Designing a minibinder against cytidine deaminase

The binder covers a surface of cytidine deaminase made mostly of loops, where exposed backbone groups and acidic side chains lie among hydrophobic patches.

Target sequence: MEDLLLMAREASRRAYAPYSGIRVGAAVLTEKGAFPGANVENASYGLTVCAERVAVFKAIYAGAREIRAVAVYSDDVFPLPCGACLQVISEFGSPETTILVAGRGLSRTFTLRELLPHPFPGEGPDQEAQEEQGDGVDGGREEEG

Starting binder, 86 residues: GEEDERLLARAARVILRHARQNGYPYASYMSALQALSDPEFQALRDRYARRQGIPPNEVFKRALNIVSVDPEAARRMVAELPEEEQ

Predicted complex (target, then binder):
């Protein structure tokens, strides 16, 4: 886990963040190894891609399908993942996927379940489908996140 | 000054409001970035920046850090707050 966090820290220095000045790095550990990412801001802020999603997209493009752990780092803030990133991670992870967050002198470990207890269910991994047979999905009206 | 602290606290609350509107009890980088387009945040940020003589992006970082909580607080926010969001 410390190596994954170091990769995320290195990645944060490659962030493109001219509008906010907030640089975030991420690293995702997969069955095919670890993949770094950093945020890429856009002048249209809704088109911004968070560090976590950059890392996941690179891993998936390289052929990985299973996210085992995620590290997120920033010198600028304590970078708790946004809902969109948590949802994207959940597509390839499990409720037990480890998410390490560090920044501003704090370091904490979460499970995906702790940060996103009710993800929007996909038609992908069998674990997500098995969880869907319960009834933890239908809770809100806005599932865009 | 106290006026400056109130301005910064108000700016930080706008950031948290965006997070809550998206269904999350804590501020994230994306909710903070959404706040940069909010005219209320922009006005508060710019007023504070002028009073303090610092760049607007520095105000933004300070405001976000007020509502970026340590992991223990984040767990409490996730576990305890959302029942009134509906």
């Amino acid at each position: 886990m410390e190596d994954l966090l170091l990769m995320a820290r290195e990645a944060s220095r490659r962030a493109y963040a001219p509008y906010s000045g907030i640089r975030v790095g991420a690293a995702v550990l997969t069955e095919k190894g670890a993949f770094p990412g950093a945020n890429v801001e856009n002048a249209s802020y809704g088109l911004t891609v968070c560090a976590e999603r950059v890392a996941v997209f690179k891993a998936i493009y390289a052929g990985a399908r299973e996210i085992r752990a995620v590290a997120v780092y920033s010198d600028d803030v304590f970078p708790l993942p946004c809902g969109a990133c948590l949802q994207v991670i959940s597509e390839f992870g499990s409720p037990e996927t480890t998410i390490l967050v560090a920044g501003r002198g704090l370091s904490r470990t979460f499970t995906l379940r702790e940060l996103l207890p009710h993800p929007f269910p996909g038609e992908g991994p069998d674990q997500e489908a098995q969880e869907e047979q319960g009834d933890g999905v239908d809770g809100g009206r806005e599932e865009e996140g | 000054g106290e006026e400056d602290e109130r301005l910064l606290a108000r700016a930080a609350r706008v950031i948290l409001r965006h997070a809550r509107q998206n269904g999350y009890p804590y501020a994230s980088y994306m909710s903070a970035l959404q706040a940069l387009s909010d005219p209320e945040f922009q006005a508060l940020r710019d007023r504070y920046a002028r009073r303090q003589g610092i760049p607007p992006n520095e105000v933004f970082k300070r405001a976000l850090n007020i509502v970026s909580v340590d992991p223990e607080a984040a767990r409490r926010m996730v576990a305890e707050l959302p029942e009134e969001e509906q």

All structures and binding outcomes here are computational estimates, and none has been measured. The binder's helix 2 lies against target Tyr45, Thr48 and Cys50, with binder Tyr29 hydrogen bonding to target Asn39 and Glu41. The preceding loop meets target Leu80 to Gly83, while helix 4 spans the target loops around Ile22 and Val77. Each candidate is compared with the baseline, the best design so far.

The first candidate is V69I in helix 4, where valine only grazes target Phe78 and Leu80. The variant shows essentially unchanged predicted binding. Isoleucine reaches target Leu106, apparently to little effect, and the baseline stays.

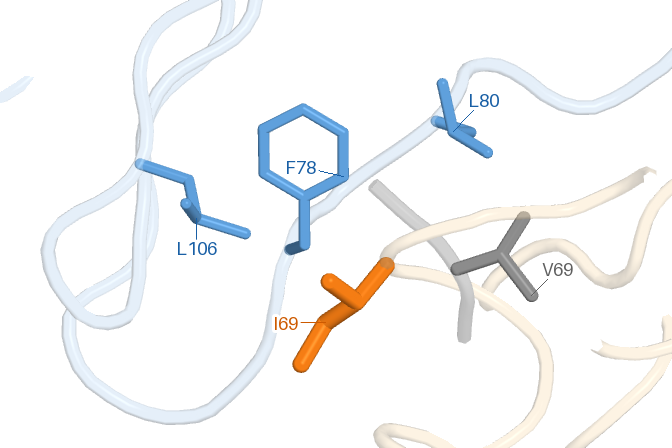
V69I beside target Phe78, Leu80 and Leu106, with the old side chain gray, the new one orange and target residues blue. Each close-up shows one of several predicted models, with close polar atoms joined by dashes; the text goes by what most predictions agree on, which may be fewer bonds.

Y24E/S28N changes the binder loop, where Tyr24 rests on target Gly83 and Ser28 on target Cys82. In silico, the pair should raise affinity, and it enters the baseline. Glu24 hydrogen bonds to the Gly83 backbone, Asn28 keeps the Cys82 contact, and helix 4 gains backbone bonds to target Ser20 and Phe78. These polar contacts may explain the gain, though neither substitution is tested alone.

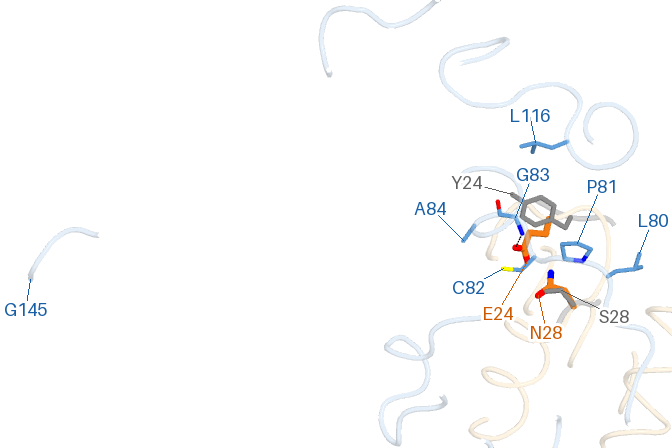
Y24E/S28N beside target Pro81, Cys82 and Gly83.

S68V replaces a helix 4 serine that brushes target Phe78 and Leu80. After S68V, the modelled binder likely binds as before. Valine settles against both residues without evident benefit, so serine stays.

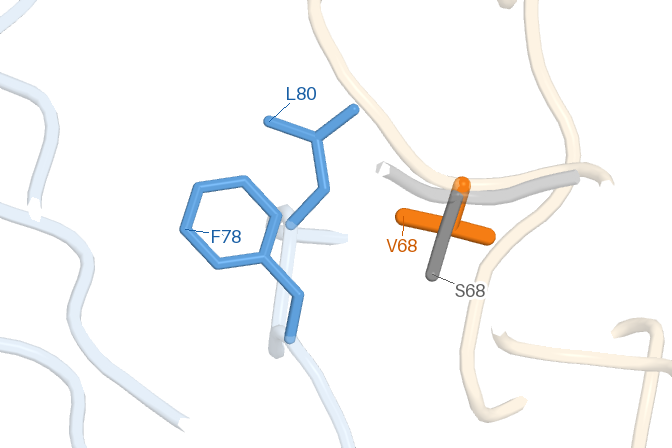
S68V with target Phe78 and Leu80.

V69L returns to binder Val69, now just within reach of target Phe78, Leu106 and Arg108. The variant shows about the same computed binding and is set aside. Leucine contacts target Phe78 and Arg104, so added packing again brings no clear reward.

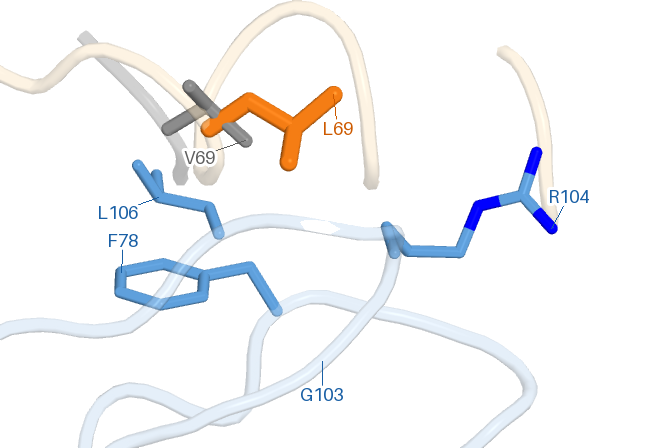
V69L near target Phe78, Arg104 and Leu106.

K61N/N65D alters two polar residues of helix 4. Lys61 forms a salt bridge with target Asp76, touches Ile22 and bonds to the Gly21 backbone; Asn65 touches target Val77 and bonds to the Asp76 and Phe78 backbones. In silico, the pair should lower affinity, and it is dropped. Asp65 gains a salt bridge to target Arg104, but Asn61 holds no stable contact. One new charge pair probably cannot replace the lost network.

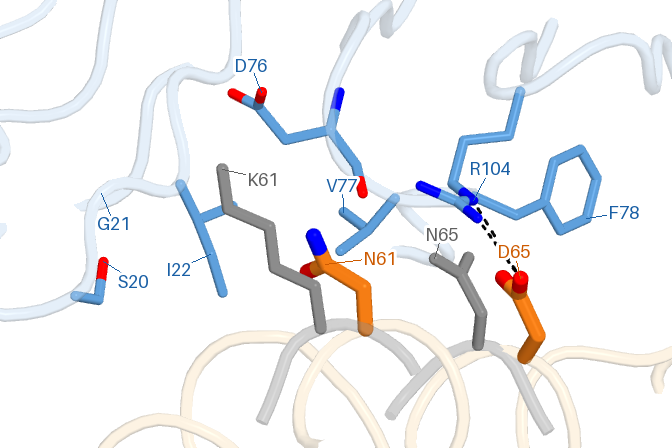
K61N/N65D among target Gly21, Asp76, Phe78 and Arg104.

Y26L/K61R changes the same lysine along with binder loop residue Tyr26, which lies on target Leu80 and Pro81 and hydrogen bonds to the Pro81 backbone. After these substitutions, the binder is expected to bind more loosely, and the baseline stands. Its placement on the target is too uncertain for contacts to explain why.

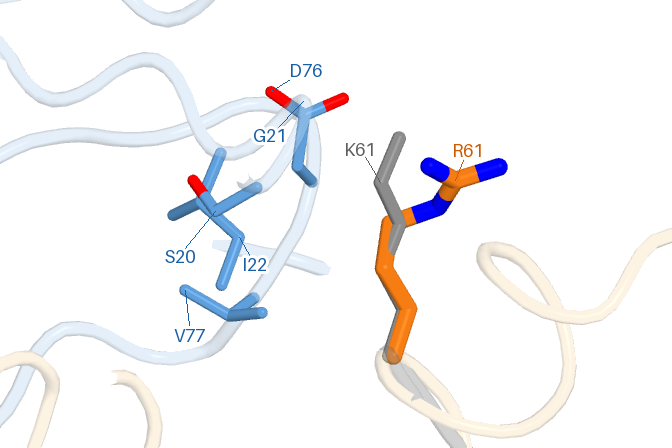
K61R near target Gly21, Ile22 and Asp76.

L36E puts a charge in helix 2, where leucine sits against target Ser20 and Tyr45. The variant shows poorer predicted binding and is discarded. Glutamate finds no lasting partner, suggesting that this patch prefers nonpolar cover.

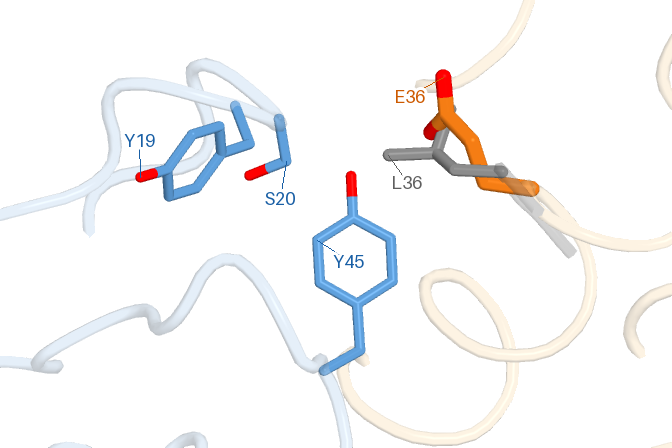
L36E beside target Ser20 and Tyr45.

P25L replaces a binder loop proline that has no consistent target contact. In silico, it should raise affinity, and it is carried forward. Leucine reaches target Pro117, and binder Ser37 now meets target Tyr45. The longer side chain plausibly extends the hydrophobic interface.

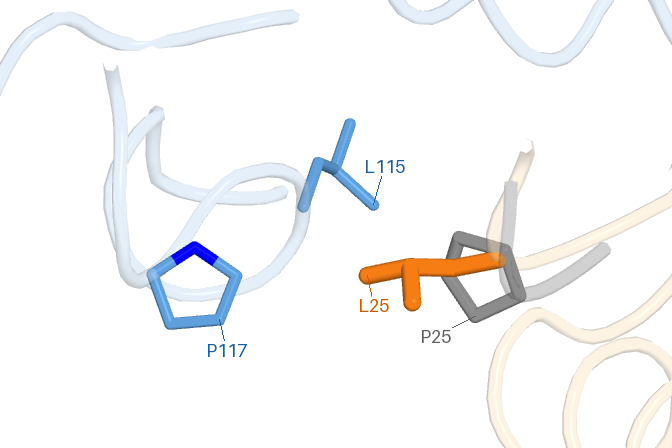
P25L with target Leu115 and Pro117.

Y26L/D70G removes binder Tyr26 from target Leu80 and Pro81, together with a loop aspartate that pairs with target Arg108. After this change, the modelled binder likely binds far more loosely, so neither substitution is kept. Leu26 retains only Leu80, and Gly70 loses the salt bridge. Either loss could contribute.

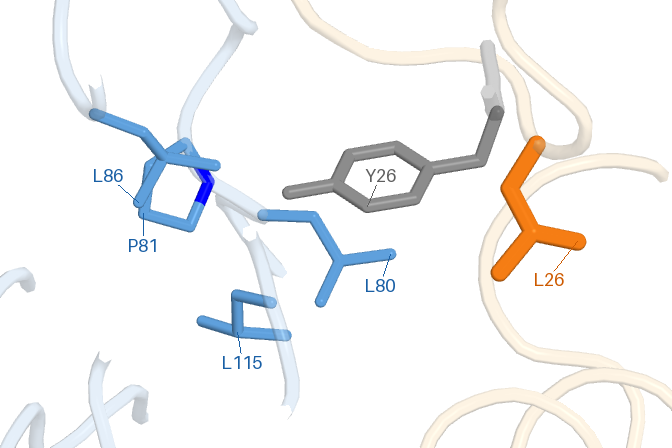
Y26L near target Leu80, Pro81 and Leu115.

Y26M changes only that tyrosine, with its packing and its bond to the target Pro81 backbone. The variant shows much poorer predicted binding and is rejected. Methionine, like leucine, holds only target Leu80. Hydrophobicity alone seems insufficient here: tyrosine offers both a broad ring and a hydroxyl able to bond to backbone.

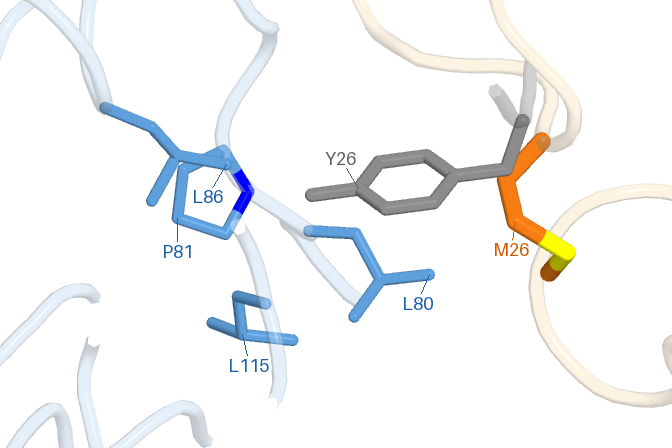
Y26M beside target Leu80 and Pro81.

E24M/L64I replaces the loop glutamate bonded to target Gly83 and a helix 4 leucine resting on target Val77. In silico, the pair should lower affinity, and the baseline stays. Met24 lies against target Cys82 and Gly83 without the hydrogen bond, while Ile64 adds target Ile22. The missing bond is a plausible cause, but isoleucine may contribute, and binder Met30 also loses target Thr48.

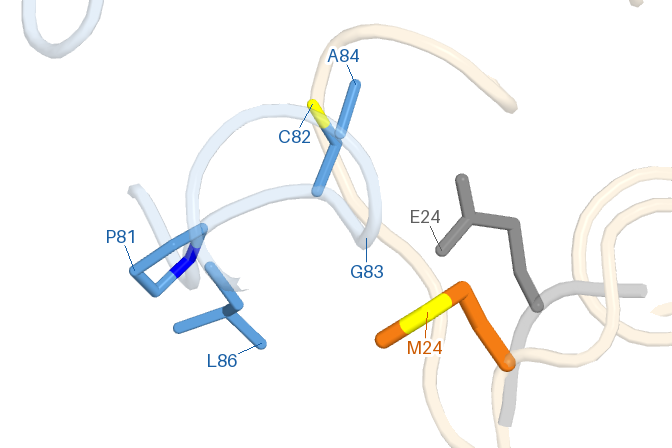
E24M with target Cys82 and Gly83.

E24L/R75K changes that glutamate again, plus helix 5 Arg75, which bonds to the backbone of target Glu114 and Leu115. Afterward the binder is expected to bind far more loosely, and both substitutions are dropped. Leu24 touches target Cys82 and Gly83, and Lys75 has no stable partner. Both positions lose backbone bonds, which nonpolar contact apparently cannot replace, though their shares are unknown.

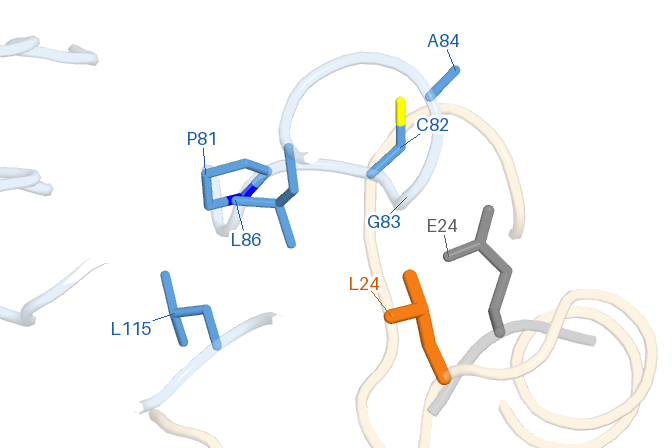
E24L near target Cys82, Gly83 and Ala84.

N65V replaces the helix 4 asparagine that bonds to the target Asp76 and Phe78 backbones and touches Val77 and Arg104. The variant shows similar computed binding and is not adopted. Valine keeps the packing without the bonds. This hints that K61N/N65D suffered from losing lysine, although aspartate could carry its own cost.

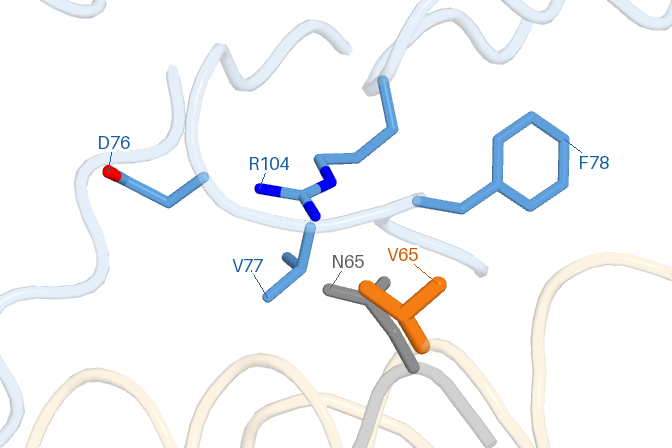
N65V among target Asp76, Val77, Phe78 and Arg104.

F60L shrinks a helix 4 residue lying against target Ser20 and Ile22. In silico, it should raise affinity, and it joins the baseline. Leucine keeps both partners. Elsewhere, binder Glu24 and Lys61 gain packing on target Gly83 and Val77, respectively, while other contacts disappear, including the salt bridge to target Arg108. The smaller residue may let the helix seat better, but the contacts do not settle this.

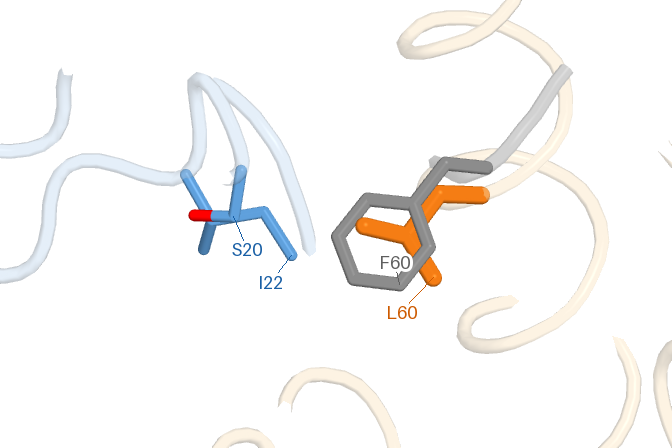
F60L beside target Ser20 and Ile22.

L25F/L33I changes the loop leucine on target Pro117 and a helix 2 leucine on target Tyr45 and Thr48. After both substitutions, the modelled binder likely binds as before, and the leucines stay. Phe25 merely skims target Leu115, and Ile33 keeps only Tyr45. The contacts do not explain why these losses are tolerated.

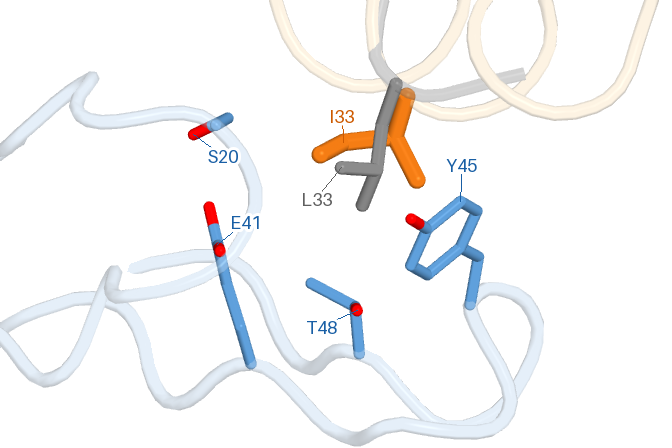
L33I with target Tyr45 and Thr48.

A63V/V69I enlarges two helix 4 residues: Ala63, with no regular target contact, and Val69, now against target Leu106. The variant shows better predicted binding and becomes the baseline. Ile69 touches target Phe78 and Leu106, and binder Ser68 and Ser37 gain target Phe78 and Tyr45, respectively. Val63 stays off the target. Since V69I was neutral earlier, the gain may depend on an indirect effect of Val63 or on the intervening substitutions.

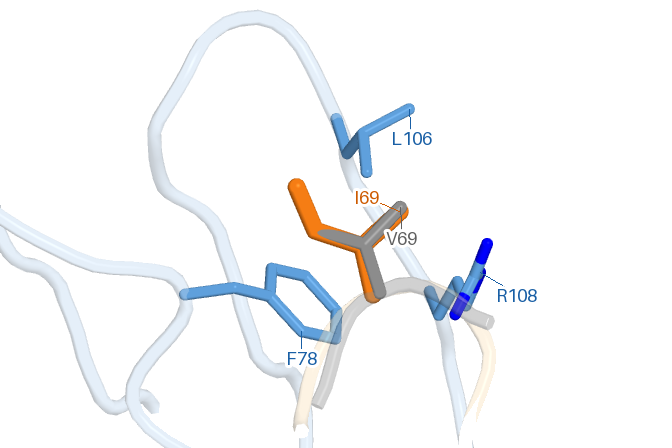
V69I near target Phe78, Leu106 and Arg108.

S68D adds a charge where helix 4 Ser68 meets target Phe78. In silico, it should lower affinity greatly, so serine stays. Aspartate lies against target Leu80, and binder Asn57 loses its bond to the target Tyr19 backbone. Valine was tolerated here, so the likely cost is stripping water from a carboxylate beside nonpolar residues.

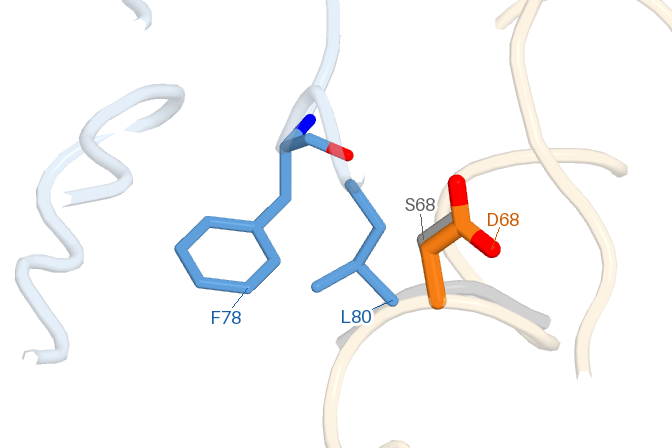
S68D beside target Phe78 and Leu80.

M30Q/L60M changes helix 2 Met30, nestled against target Thr48, Cys50 and Cys82, and binder Leu60, on target Ser20 and Ile22. After this pair, the binder is predicted to bind far more loosely, and neither is retained. Gln30 keeps only Cys82, whereas Met60 keeps both partners. Lost nonpolar packing at position 30 is the likelier cause, though it is not isolated.

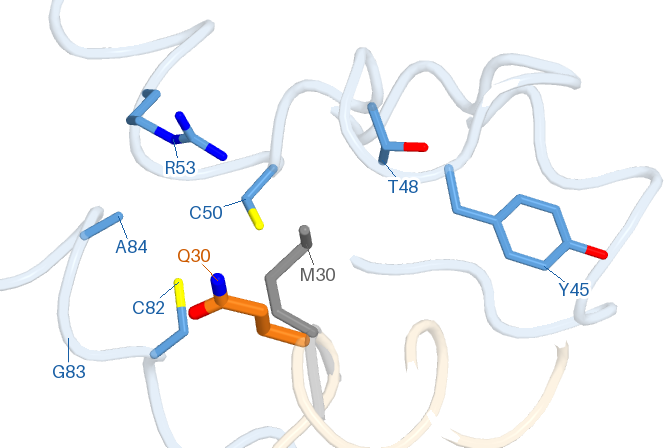
M30Q among target Thr48, Cys50 and Cys82.

The best design carries Y24E/P25L/S28N/F60L/A63V/V69I. It has a confidently modelled interface and is predicted to bind far better than the start.

Final sequence: GEEDERLLARAARVILRHARQNGELYANYMSALQALSDPEFQALRDRYARRQGIPPNEVLKRVLNIVSIDPEAARRMVAELPEEEQ

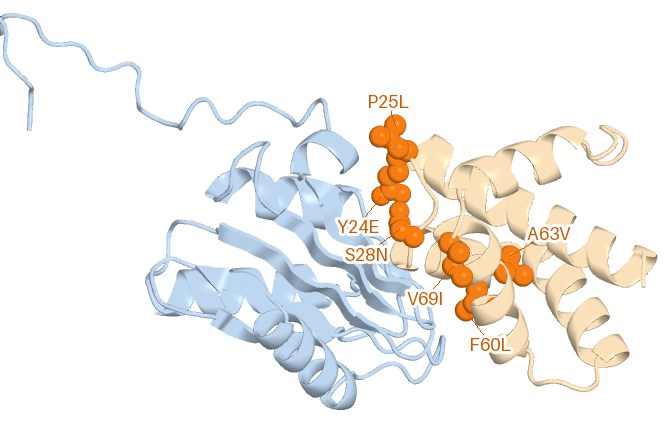
The final complex, with the target pale blue, the binder pale orange and side chains that differ from the start as orange spheres.

The predictions favor a binder loop that combines backbone hydrogen bonding with nonpolar cover: tyrosine at 26 for target Leu80 and Pro81, leucine at 25 for target Pro117, and probably glutamate at 24 for target Gly83. In helix 2 they favor Leu36 against target Tyr45 and probably Met30 against target Thr48, Cys50 and Cys82. Binder Tyr29 keeps its bonds to target Asn39 and Glu41 but is never varied.

In helix 4, the predictions favor leucine over phenylalanine at 60, probably lysine at 61 opposite target Asp76, and Val63 together with Ile69, while 65 and 68 tolerate valine. They disfavor acidic side chains at 36 and 68, and aliphatic replacements for Tyr26. Trading away the backbone bonds of binder Glu24 or Arg75 also looks risky, although that evidence comes only from paired substitutions.